Student: The target is a type II toxin-antitoxin system mRNA interferase toxin of the RelE/StbE family, from Nitrososphaerota, and its sequence is: MEKYRIQVARRFEKDFRTLDWEMKRRADSIIRRLEAEPFIGKPLRGELKGKRSLRIGNYRIIYVIDEKNRIITLLTIRPRRTAYR
The starting design is an antibody Fv with a heavy chain (HC) and a light chain (LC), each numbered sequentially: VH: QVQLQESGPGLVKPSETLSLTCTVSGGSVHLYFWSWIRQPPGKGLEWIGYIFLFDDKNYNPSLKSRVTISVDTAKNQFSLNLNSVTAADTAVYYCARDNPSDYDDGPPRYSFDVWGQGTPVTVSS VL: DIVMTQSPLSLPVTPGEPASMSCRSSQSLLDSEGNTSLDWYLQKPGQSPQLLIYLATKRFSGVSDRFSGSGSGTNFTLKISRVEAEDVGVYYCMQSVQLPLTFGPGTKVDIK

Here is the predicted structure of the unmutated complex.
Amino acid sequence: MEKYRIQVARRFEKDFRTLDWEMKRRADSIIRRLEAEPFIGKPLRGELKGKRSLRIGNYRIIYVIDEKNRIITLLTIRPRRTAYR
Amino acid sequence: QVQLQESGPGLVKPSETLSLTCTVSGGSVHLYFWSWIRQPPGKGLEWIGYIFLFDDKNYNPSLKSRVTISVDTAKNQFSLNLNSVTAADTAVYYCARDNPSDYDDGPPRYSFDVWGQGTPVTVSS
Amino acid sequence: DIVMTQSPLSLPVTPGEPASMSCRSSQSLLDSEGNTSLDWYLQKPGQSPQLLIYLATKRFSGVSDRFSGSGSGTNFTLKISRVEAEDVGVYYCMQSVQLPLTFGPGTKVDIK
């Protein structure tokens, strides 16, 4: 199975820069896993329908999959406590 | 198989800018942490900095005021600029890939698994 | 910055015999997942460094099982069970638990 191509949203780039070194490397490892296994993230519902979430410690990557073109777009990476603070 | 090759001038005059390019073949520059590392003659290795994912970069504090690392995804290359060089910047310069874990069941790997051949740079009048 | 030290700085060896060298860090190299972010590299004469050991104990692909890494926390050891002539070079340890990434000064291994 050929790998998916990764694209990143501007919000994801901004979020990624705020991570400490260890978390940046963990995030990269998961991103590379998504290239081969795009569907390992949990499908989201409601207003986030069509998006997926993948946990990394206390953070989540939110992303979408374009299966036709085999593209993954990384939308954001943020703490699980996003509604407070 | 991913291969890295440094290119640039071997001689740079003091106070000028050292500019090097690393060409990546057999893989994409897009997703890895790409580093520059240098080794002064007869001495050990010094990490200069990395670049990852469109302008996420960090530099060794010892050099950060003079260093810029950039990536050109169209050319599959990343580059080093070091401003205002002195004789102390004479070294062999390496580019290297910092590879996070593969998809296997083992613990994550964060190591320089691929290195360029190194390019010697002399700073001299 | 995490300071890495190595001993001995020069290690004369006899082919066929074991060799051992050590690396020490100024603070723990244990990450939040319990992995020890310590690498060993060999730089043979005239060559680029090459990865031997990662995560303190794991042999990189293609590395002879004559090489073994051990240790945790701040004290680490690289052992060669039976030295061969091709093992000549400078061995560097490196930490990647925090930025800046730092190398030890190297242990130069030479045949007696």
């Amino acid at each position: 199975m050929e790998k998916y191509r990764i694209q990143v949203a501007r919000r994801f780039e901004k979020d990624f820069r705020t991570l400490d070194w260890e978390m940046k490397r963990r995030a990269d490892s998961i991103i590379r896993r998504l290239e081969a296994e795009p569907f390992i993230g949990k499908p989201l519902r409601g207003e986030l329908k069509g998006k997926r979430s993948l946990r990394i410690g206390n953070y989540r990557i939110i992303y979408v999959i374009d299966e036709k073109n085999r593209i993954i777009t990384l939308l954001t990476i943020r703490p699980r406590r996003t509604a407070y603070r | 198989q991913v291969q890295l090759q440094e290119s640039g001038p071997g001689l740079v005059k003091p106070s000028e800018t050292l500019s090097l390019t690393c060409t990546v073949s057999g893989g994409s520059v897009h997703l890895y942490f790409w580093s520059w590392i240098r080794q002064p003659p007869g001495k050990g290795l010094e990490w200069i900095g990395y670049i990852f994912l469109f302008d996420d970069k960090n530099y060794n504090p010892s050099l950060k005021s003079r260093v810029t690392i950039s990536v050109d995804t169209a050319k599959n290359q990343f580059s080093l600029n070091l401003n205002s060089v002195t004789a102390a910047d004479t070294a062999v310069y390496y580019c290297a890939r910092d590879n996070p874990s593969d998809y296997d069941d083992g613990p994550p790997r964060y190591s320089f698994d691929v290195w360029g051949q190194g390019t010697p740079v002399t700073v001299s009048s | 910055d995490i300071v890495m030290t190595q001993s001995p700085l020069s290690l004369p060896v006899t082919p066929g015999e074991p060799a051992s060298m050590s690396c020490r860090s100024s603070q723990s190299l244990l990450d939040s997942e319990g992995n020890t972010s310590l690498d060993w590299y060999l730089q043979k004469p005239g060559q680029s460094p090459q990865l031997l050991i990662y995560l303190a104990t794991k042999r990189f692909s293609g590395v002879s099982d004559r090489f073994s890494g051990s240790g945790s926390g701040t004290n680490f050891t690289l052992k060669i069970s039976r030295v061969e002539a091709e093992d000549v070079g400078v061995y560097y340890c490196m930490q990647s638990v925090q930025l800046p990434l730092t190398f030890g000064p190297g242990t130069k291994v030479d045949i007696k």
Every structure and every outcome we discuss is a model's prediction, not a laboratory result. The first mutant carries HC D56N. Asp56 sits in CDR-H2, where it packs against target Phe16 and Lys24 and forms a salt bridge with that lysine. What does the replacement do?

Tutor: The mutant is expected to be a much weaker binder, so the starting design remains the parent sequence. No reliable placement emerges for Asn56, which leaves no new contacts to read. Asparagine is similar in size but uncharged, so losing the attraction to Lys24 is a plausible cause, though the contacts alone can't prove it.

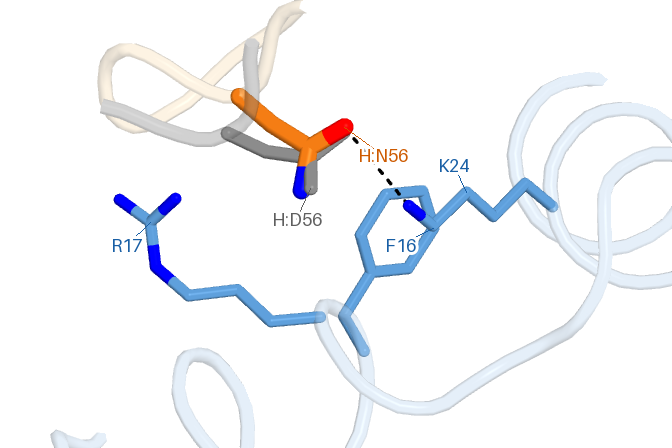
HC D56N near target Phe16, Arg17 and Lys24, with the old side chain in gray, the new one in orange and the target's residues in blue. The close-ups each come from a single predicted structure, whose polar contacts are dashed; the description keeps to bonds found in a majority of the models.

Student: Next is HC L31D, in CDR-H1. Leu31 packs against target Ile6 and Glu35. How does an acid fare there?

Tutor: It underperforms the parent sequence in silico by a wide margin, and the parent sequence stays. Again the model gives no dependable position for the new residue. The likely problem is charge: aspartate would put a negative group beside greasy Ile6 and negatively charged Glu35.

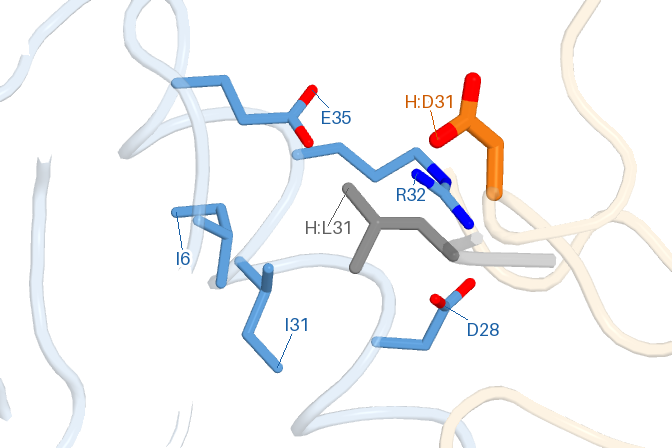
HC L31D with target Ile6, Asp28, Ile31, Arg32 and Glu35.

Student: Now two replacements together, HC Y32R and HC F52Y. Tyr32, in CDR-H1, packs on target Arg32 and hydrogen-bonds to it. Phe52, in CDR-H2, packs on target Phe16 and Asp28. Does the pair help?

Tutor: It does: this mutant is predicted to bind better, and it becomes the new parent sequence. HC Tyr52 keeps both of phenylalanine's contacts and adds a hydrogen bond to Asp28, which fits a side chain that is still aromatic but now has a hydroxyl. HC Arg32 still packs on target Arg32, although two positive charges now sit close together. Because the replacements came as a pair, neither can be given the credit.

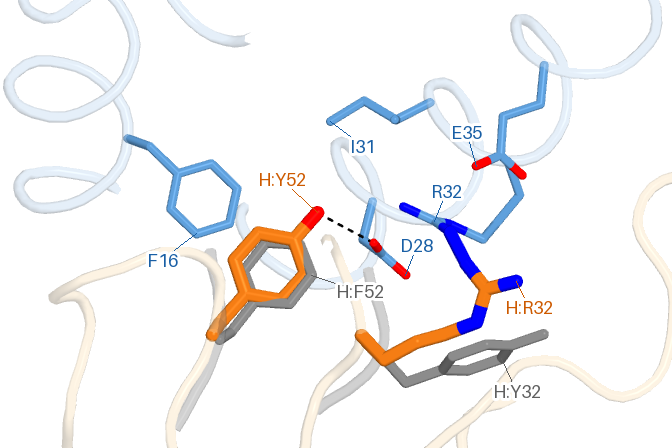
HC F52Y and HC Y32R with target Phe16, Asp28, Ile31, Arg32 and Glu35.

Student: From that new parent sequence, HC Y103I changes CDR-H3. Tyr103 packs on target Arg33. Does isoleucine hold the spot?

Tutor: Not the contact, yet the mutant is predicted to bind about as well as its parent, which is kept. Ile103 has no lasting contact with the target. Elsewhere, HC Leu53 gains packing on Phe12 and HC Asn99 a hydrogen bond to target Arg32, while HC Leu31 loses its packing on Ile31. Those shifts may offset the loss, but that is only an inference.

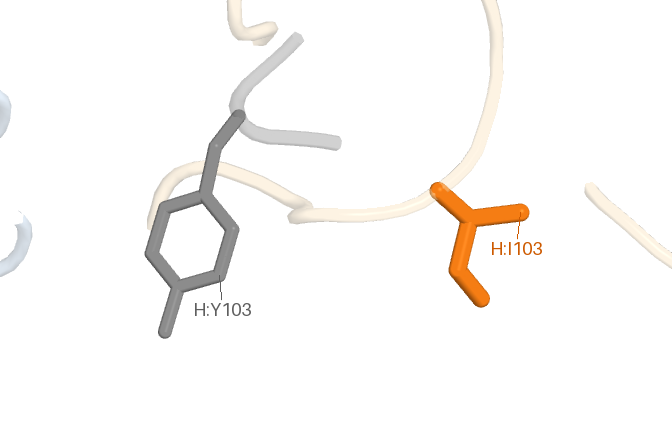
HC Y103I, with the old binder laid onto the new pose and no target residue close enough to be drawn.

Student: The next mutant combines HC F33L with HC Y103L. Phe33, in CDR-H1, packs on target Trp21, Lys24, Arg25 and Asp28, while Tyr103 again touches Arg33. What happens?

Tutor: A large drop: it is expected to be a far weaker binder, and the parent sequence is unchanged. Leu33 keeps only Trp21, and Leu103 has no stable contact. Losing Tyr103 cost nothing noticeable in the isoleucine mutant, so suspicion falls on position 33, where leucine is smaller and not aromatic. F33L was not tried alone, however, so this stays an inference.

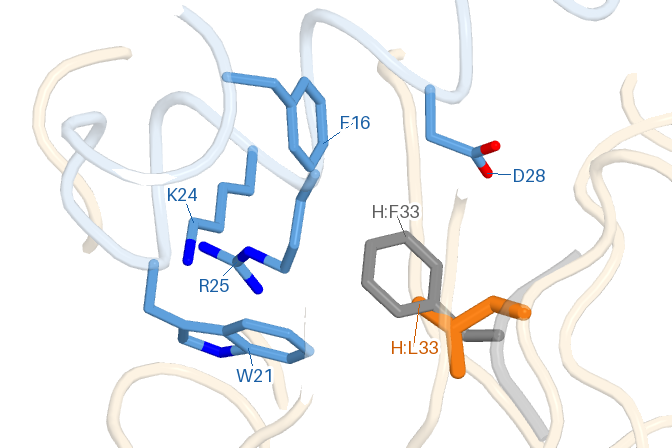
HC F33L with target Phe16, Trp21, Lys24, Arg25 and Asp28.

Student: Another pair follows, HC L31G and HC Y103H. In the current parent sequence, Leu31 packs on target Ile6 and Ile31, and its backbone hydrogen-bonds to target Arg32. Tyr103 still packs on Arg33. Is removing the leucine side chain as harmful as putting an acid there?

Tutor: No, this mutant performs on a par with the parent sequence in silico, so nothing is carried forward. Gly31 only grazes Asp28 and target Arg32, and His103 finds no lasting partner. Glycine gives up the greasy contacts but brings no negative charge, which supports charge as the trouble with aspartate, although the two mutants had different parents.

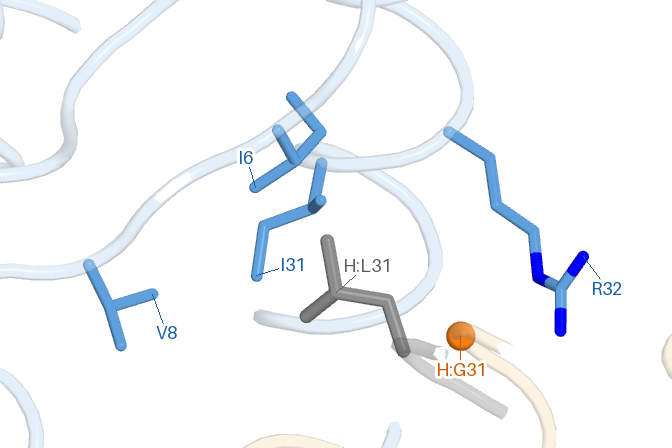
HC L31G with target Ile6, Val8, Ile31 and Arg32.

Student: HC D98F comes by itself. Asp98 is in CDR-H3 and makes only slight contact with target Trp21. What does the swap from acid to aromatic do?

Tutor: The mutant outperforms its parent in silico and takes over as the parent sequence. Phe98 now packs properly on Trp21. A large aromatic side chain suits a tryptophan surface better than a small charged one, and here a single replacement accounts for the change.

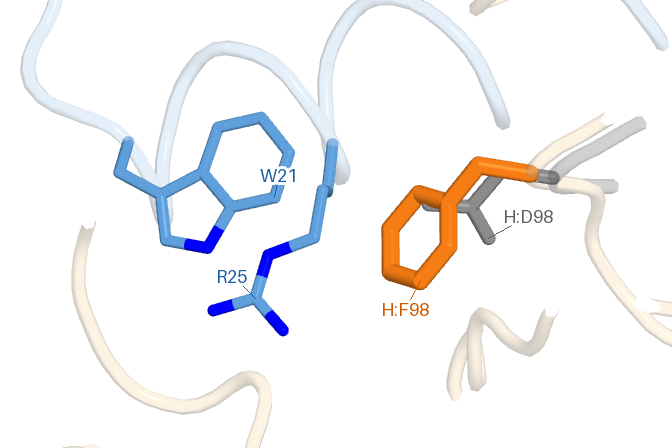
HC D98F with target Trp21 and Arg25.

Student: With Phe98 in place, the next mutant has HC F54R and HC P100T. Phe54, in CDR-H2, lies only loosely near target Glu13, and Pro100, in CDR-H3, just reaches target Arg32. Do these help?

Tutor: Together, yes. The mutant is predicted to bind better and is the new parent sequence. Arg54 forms a salt bridge with Glu13, but sits near the like-charged Arg10. Thr100 packs on Arg25, Asp28 and Ser29, and its side chain hydrogen-bonds to Asp28 and to the backbone of Ser29. HC Tyr110 loses its hydrogen bonds to Asp28 and to the backbone of Arg25. Threonine's hydroxyl can form bonds that proline's side chain cannot, but the pair doesn't show which replacement matters.

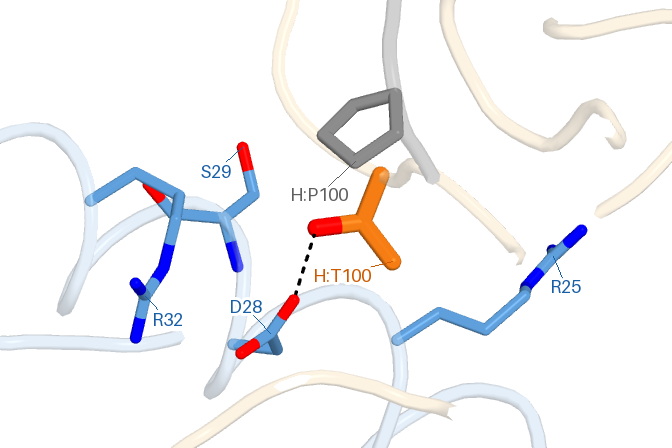
HC P100T with target Arg25, Asp28, Ser29 and Arg32.

Student: Then HC F98Y and LC L99V are tried together. Phe98 now packs on target Trp21 and Arg25. Leu99, in CDR-L3, also packs on Trp21. Does either chain have room for improvement here?

Tutor: None appears: the mutant is expected to be neither stronger nor weaker, and the parent sequence stays. Tyr98 keeps both contacts and adds a hydrogen bond to Arg25, while LC Val99 still packs on Trp21. Both replacements preserve the character of the originals, one aromatic and one greasy, which may be why so little changes.

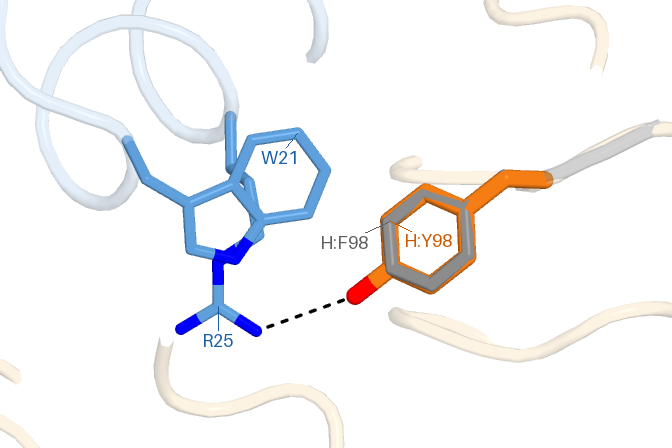
HC F98Y with target Trp21 and Arg25.

Student: HC S101T is paired with LC S32V. HC Ser101, in CDR-H3, packs on target Arg32. LC Ser32, in CDR-L1, hydrogen-bonds to Glu22 through both its backbone and its side chain. Is losing a polar side chain costly?

Tutor: Not visibly. In silico the mutant matches the parent sequence, which is retained. LC Val32 packs on Glu22 without either hydrogen bond, and HC Thr101 only skims target Arg32. HC Thr100 gains a backbone hydrogen bond to Ser29, which might compensate, but the contacts don't settle it.

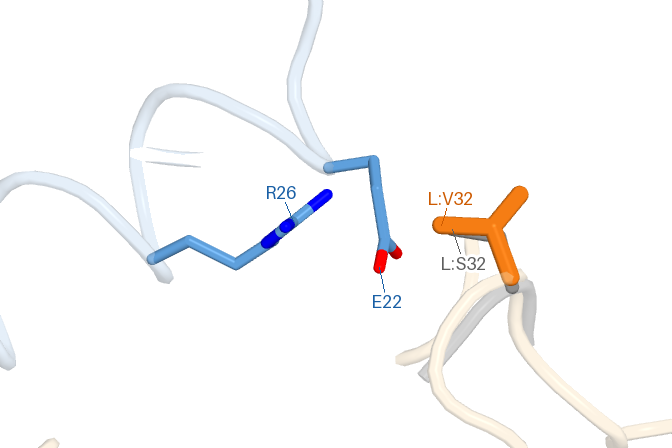
LC S32V with target Glu22 and Arg26.

Student: HC R32K is a single replacement in CDR-H1. HC Arg32 packs on target Arg32 despite the matching charge. Does lysine behave differently?

Tutor: The mutant is predicted to bind about equally well, so the arginine remains. Lys32 is still close to the like charge of target Arg32 but no longer packs on it. Swapping one positive side chain for another leaves the charge as it was, which fits the flat result.

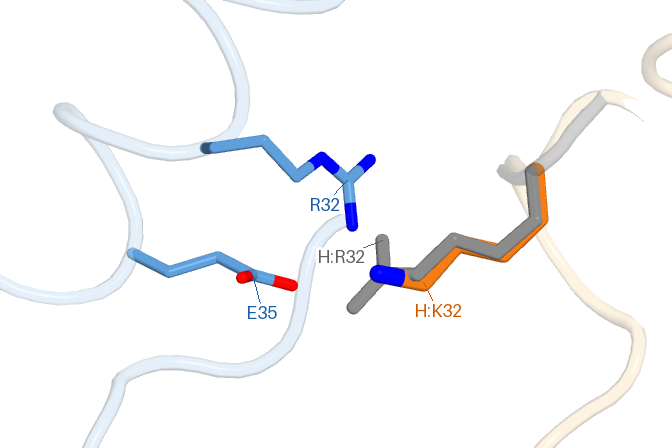
HC R32K with target Arg32 and Glu35.

Student: Two neighbours in CDR-H2 change next: HC R54L and HC D55T. Arg54 has its salt bridge with Glu13 and its clash of charge with Arg10. Asp55 packs on target Arg17 and forms a salt bridge with it, though it also lies near Glu13. What if both charges go?

Tutor: Surprisingly little: the mutant is level with the parent sequence in silico and isn't carried forward. Leu54 makes no lasting contact, while Thr55 packs on Arg17 and hydrogen-bonds to both Glu13 and Arg17. Each lost charge had a repulsive neighbour as well as an attractive one, so the gains and losses may roughly cancel.

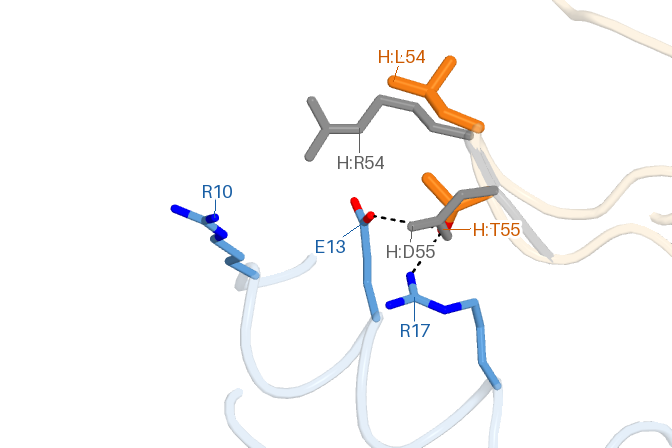
HC D55T and HC R54L with target Arg10, Glu13 and Arg17.

Student: HC H30Y and HC Y103G come together. His30, in CDR-H1, hydrogen-bonds through its side chain to the backbone of target Ile6. Tyr103 packs on Arg33 and Ala36. What does the model say?

Tutor: No clear difference is expected in binding, and the parent sequence holds. Tyr30 packs on Gln7 and hydrogen-bonds to the backbone of Val8, so it finds a substitute for histidine's contact. Gly103 has only faint contact with target Arg32, Arg33 and Ala36, as expected without a side chain.

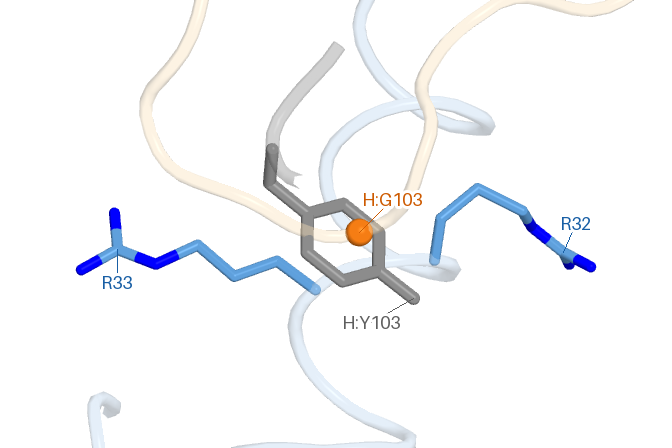
HC Y103G with target Arg32 and Arg33, the old binder laid onto the new pose.

Student: On the light chain, LC V97L and LC Q98K alter CDR-L3. Val97 sits at the fringe of target Trp21 and Arg25, and Gln98 at the fringe of Trp21. Can bigger or charged side chains reach further?

Tutor: Hardly, and the mutant is predicted to bind no better and no worse, leaving the parent sequence in place. Leu97 brushes Trp21, Glu22 and Arg25, and Lys98 still only brushes Trp21. LC Ser96 gains a hydrogen bond to Arg25, but HC Phe98 loses its packing there. Peripheral contacts before and after fit a flat outcome.

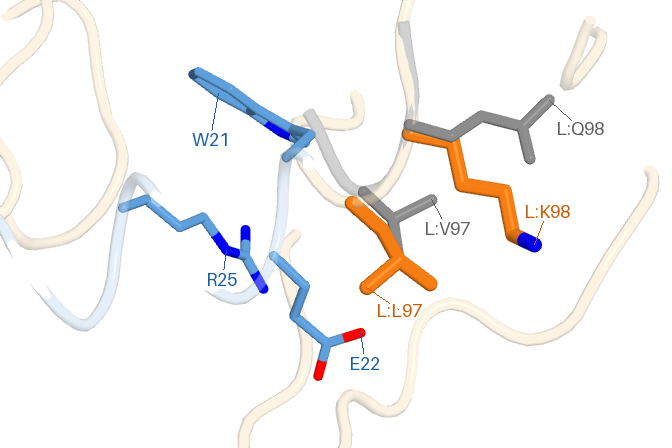
LC V97L and LC Q98K with target Trp21, Glu22 and Arg25.

Student: Position 56 returns, with HC D56Y alongside LC S32A. Asp56 now packs on target Phe16, Arg17 and Lys24 and keeps its salt bridge with Lys24. LC Ser32 has its two hydrogen bonds to Glu22. Is the loss of Asp56 as damaging as before?

Tutor: This time it isn't: the mutant is expected to bind about as strongly as the parent sequence, which is kept. Tyr56 has no lasting contact, and LC Ala32 barely meets Glu22. So losing the Lys24 salt bridge can't by itself explain the collapse with asparagine. The surrounding sequence has changed since then, and the contacts don't reveal which difference matters.

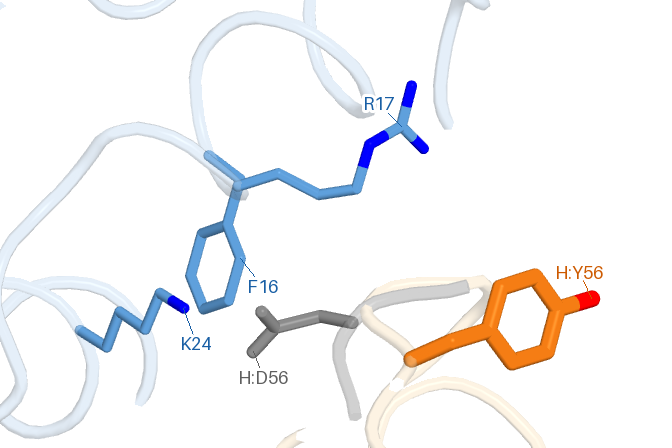
HC D56Y with target Phe16, Arg17 and Lys24.

Student: HC S101A strips the hydroxyl from Ser101, which packs on target Arg32. Does that matter?

Tutor: It makes no appreciable difference in silico, and serine stays. Ala101 packs on the same arginine. Serine's hydroxyl made no hydrogen bond to the target here, so little was there to lose.

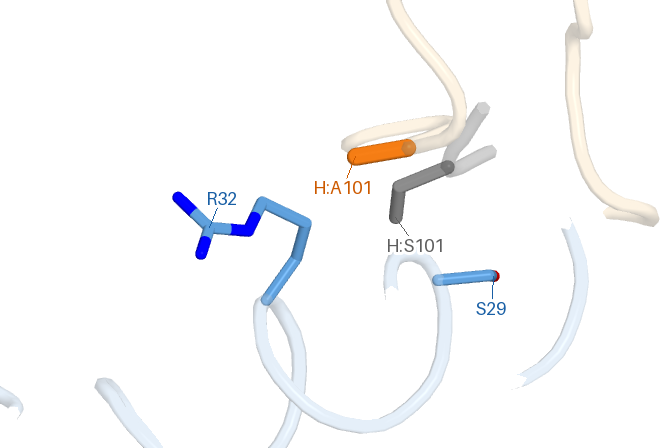
HC S101A with target Ser29 and Arg32.

Student: HC R54S tests position 54 alone. Arg54 has the salt bridge with Glu13 and the nearby like charge of Arg10. Is the arginine needed?

Tutor: Apparently not, since the mutant is predicted to bind as well as the parent sequence, which nonetheless stays. Ser54 makes no stable contact. The attraction to Glu13 and the repulsion from Arg10 may largely offset each other.

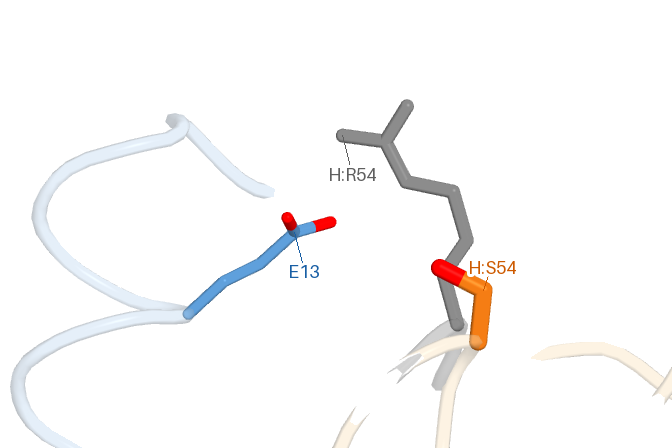
HC R54S with target Glu13.

Student: Finally, HC R32Q joins LC L99V. HC Arg32 packs on target Arg32, and LC Leu99 packs on Trp21. Does removing the like charge help?

Tutor: No gain shows up: the mutant ties with the parent sequence in silico and isn't adopted. Gln32 only just meets target Arg32, while LC Val99 still packs on Trp21. Relief from repulsion may be balanced by the lost packing.

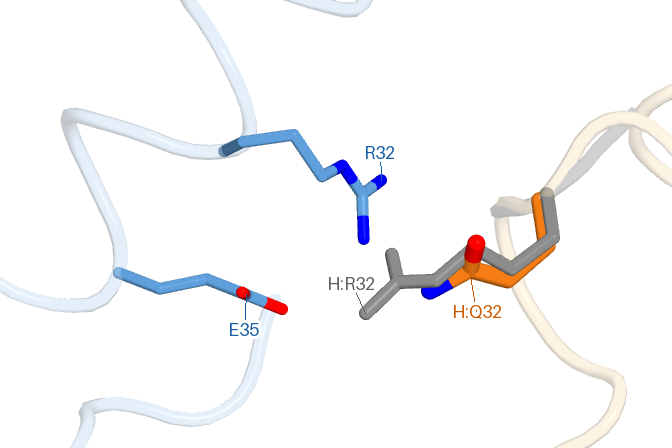
HC R32Q with target Arg32 and Glu35.

Student: Which design comes out best overall, and what does this target want from a binder?

Tutor: The best is the parent sequence that has stood since F54R and P100T. It carries HC Y32R, F52Y, F54R, D98F and P100T, and is expected to be a far stronger binder than the start: VH: QVQLQESGPGLVKPSETLSLTCTVSGGSVHLRFWSWIRQPPGKGLEWIGYIYLRDDKNYNPSLKSRVTISVDTAKNQFSLNLNSVTAADTAVYYCARFNTSDYDDGPPRYSFDVWGQGTPVTVSS VL: DIVMTQSPLSLPVTPGEPASMSCRSSQSLLDSEGNTSLDWYLQKPGQSPQLLIYLATKRFSGVSDRFSGSGSGTNFTLKISRVEAEDVGVYYCMQSVQLPLTFGPGTKVDIK

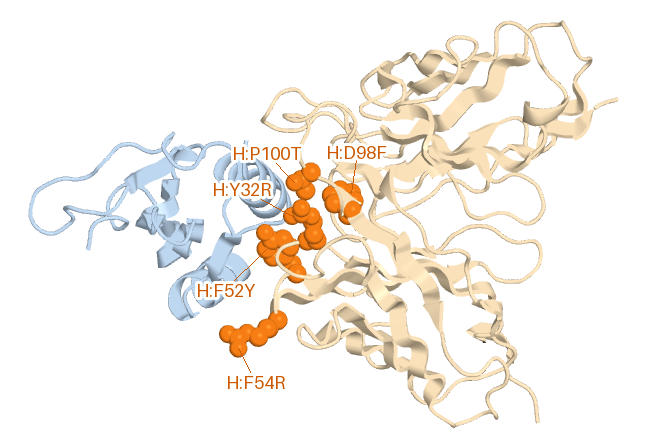
The whole final complex, with the target in pale blue, the binder in pale orange and the side chains that differ from the start as orange spheres.

Tutor: The predictions favor a greasy, largely aromatic surface around target Trp21. HC position 98 wants an aromatic, either Phe or Tyr, and position 33 probably does too, though leucine was tested there only in a pair. LC position 99 accepts Leu or Val. HC Tyr50 and LC Leu101 also pack on Trp21, but were never varied.

Beside that surface, side chains that can hydrogen-bond to Asp28 look useful: Tyr at HC 52 and Thr at HC 100. Both arrived with partners, so their individual worth is unproven. Basic Lys24, Arg25 and Arg26 offer partners for acids such as HC Asp56 and LC Glu33. Asp56 is the cautious choice, since asparagine failed badly in the start, although tyrosine was tolerated later.

What to avoid most clearly is an acid at HC 31, near Ile6 and Glu35; glycine there was tolerated. HC positions 32, 54, 101 and 103 and LC 32 accept varied side chains with little predicted change, so a contact seen in the model isn't always one that binding depends on.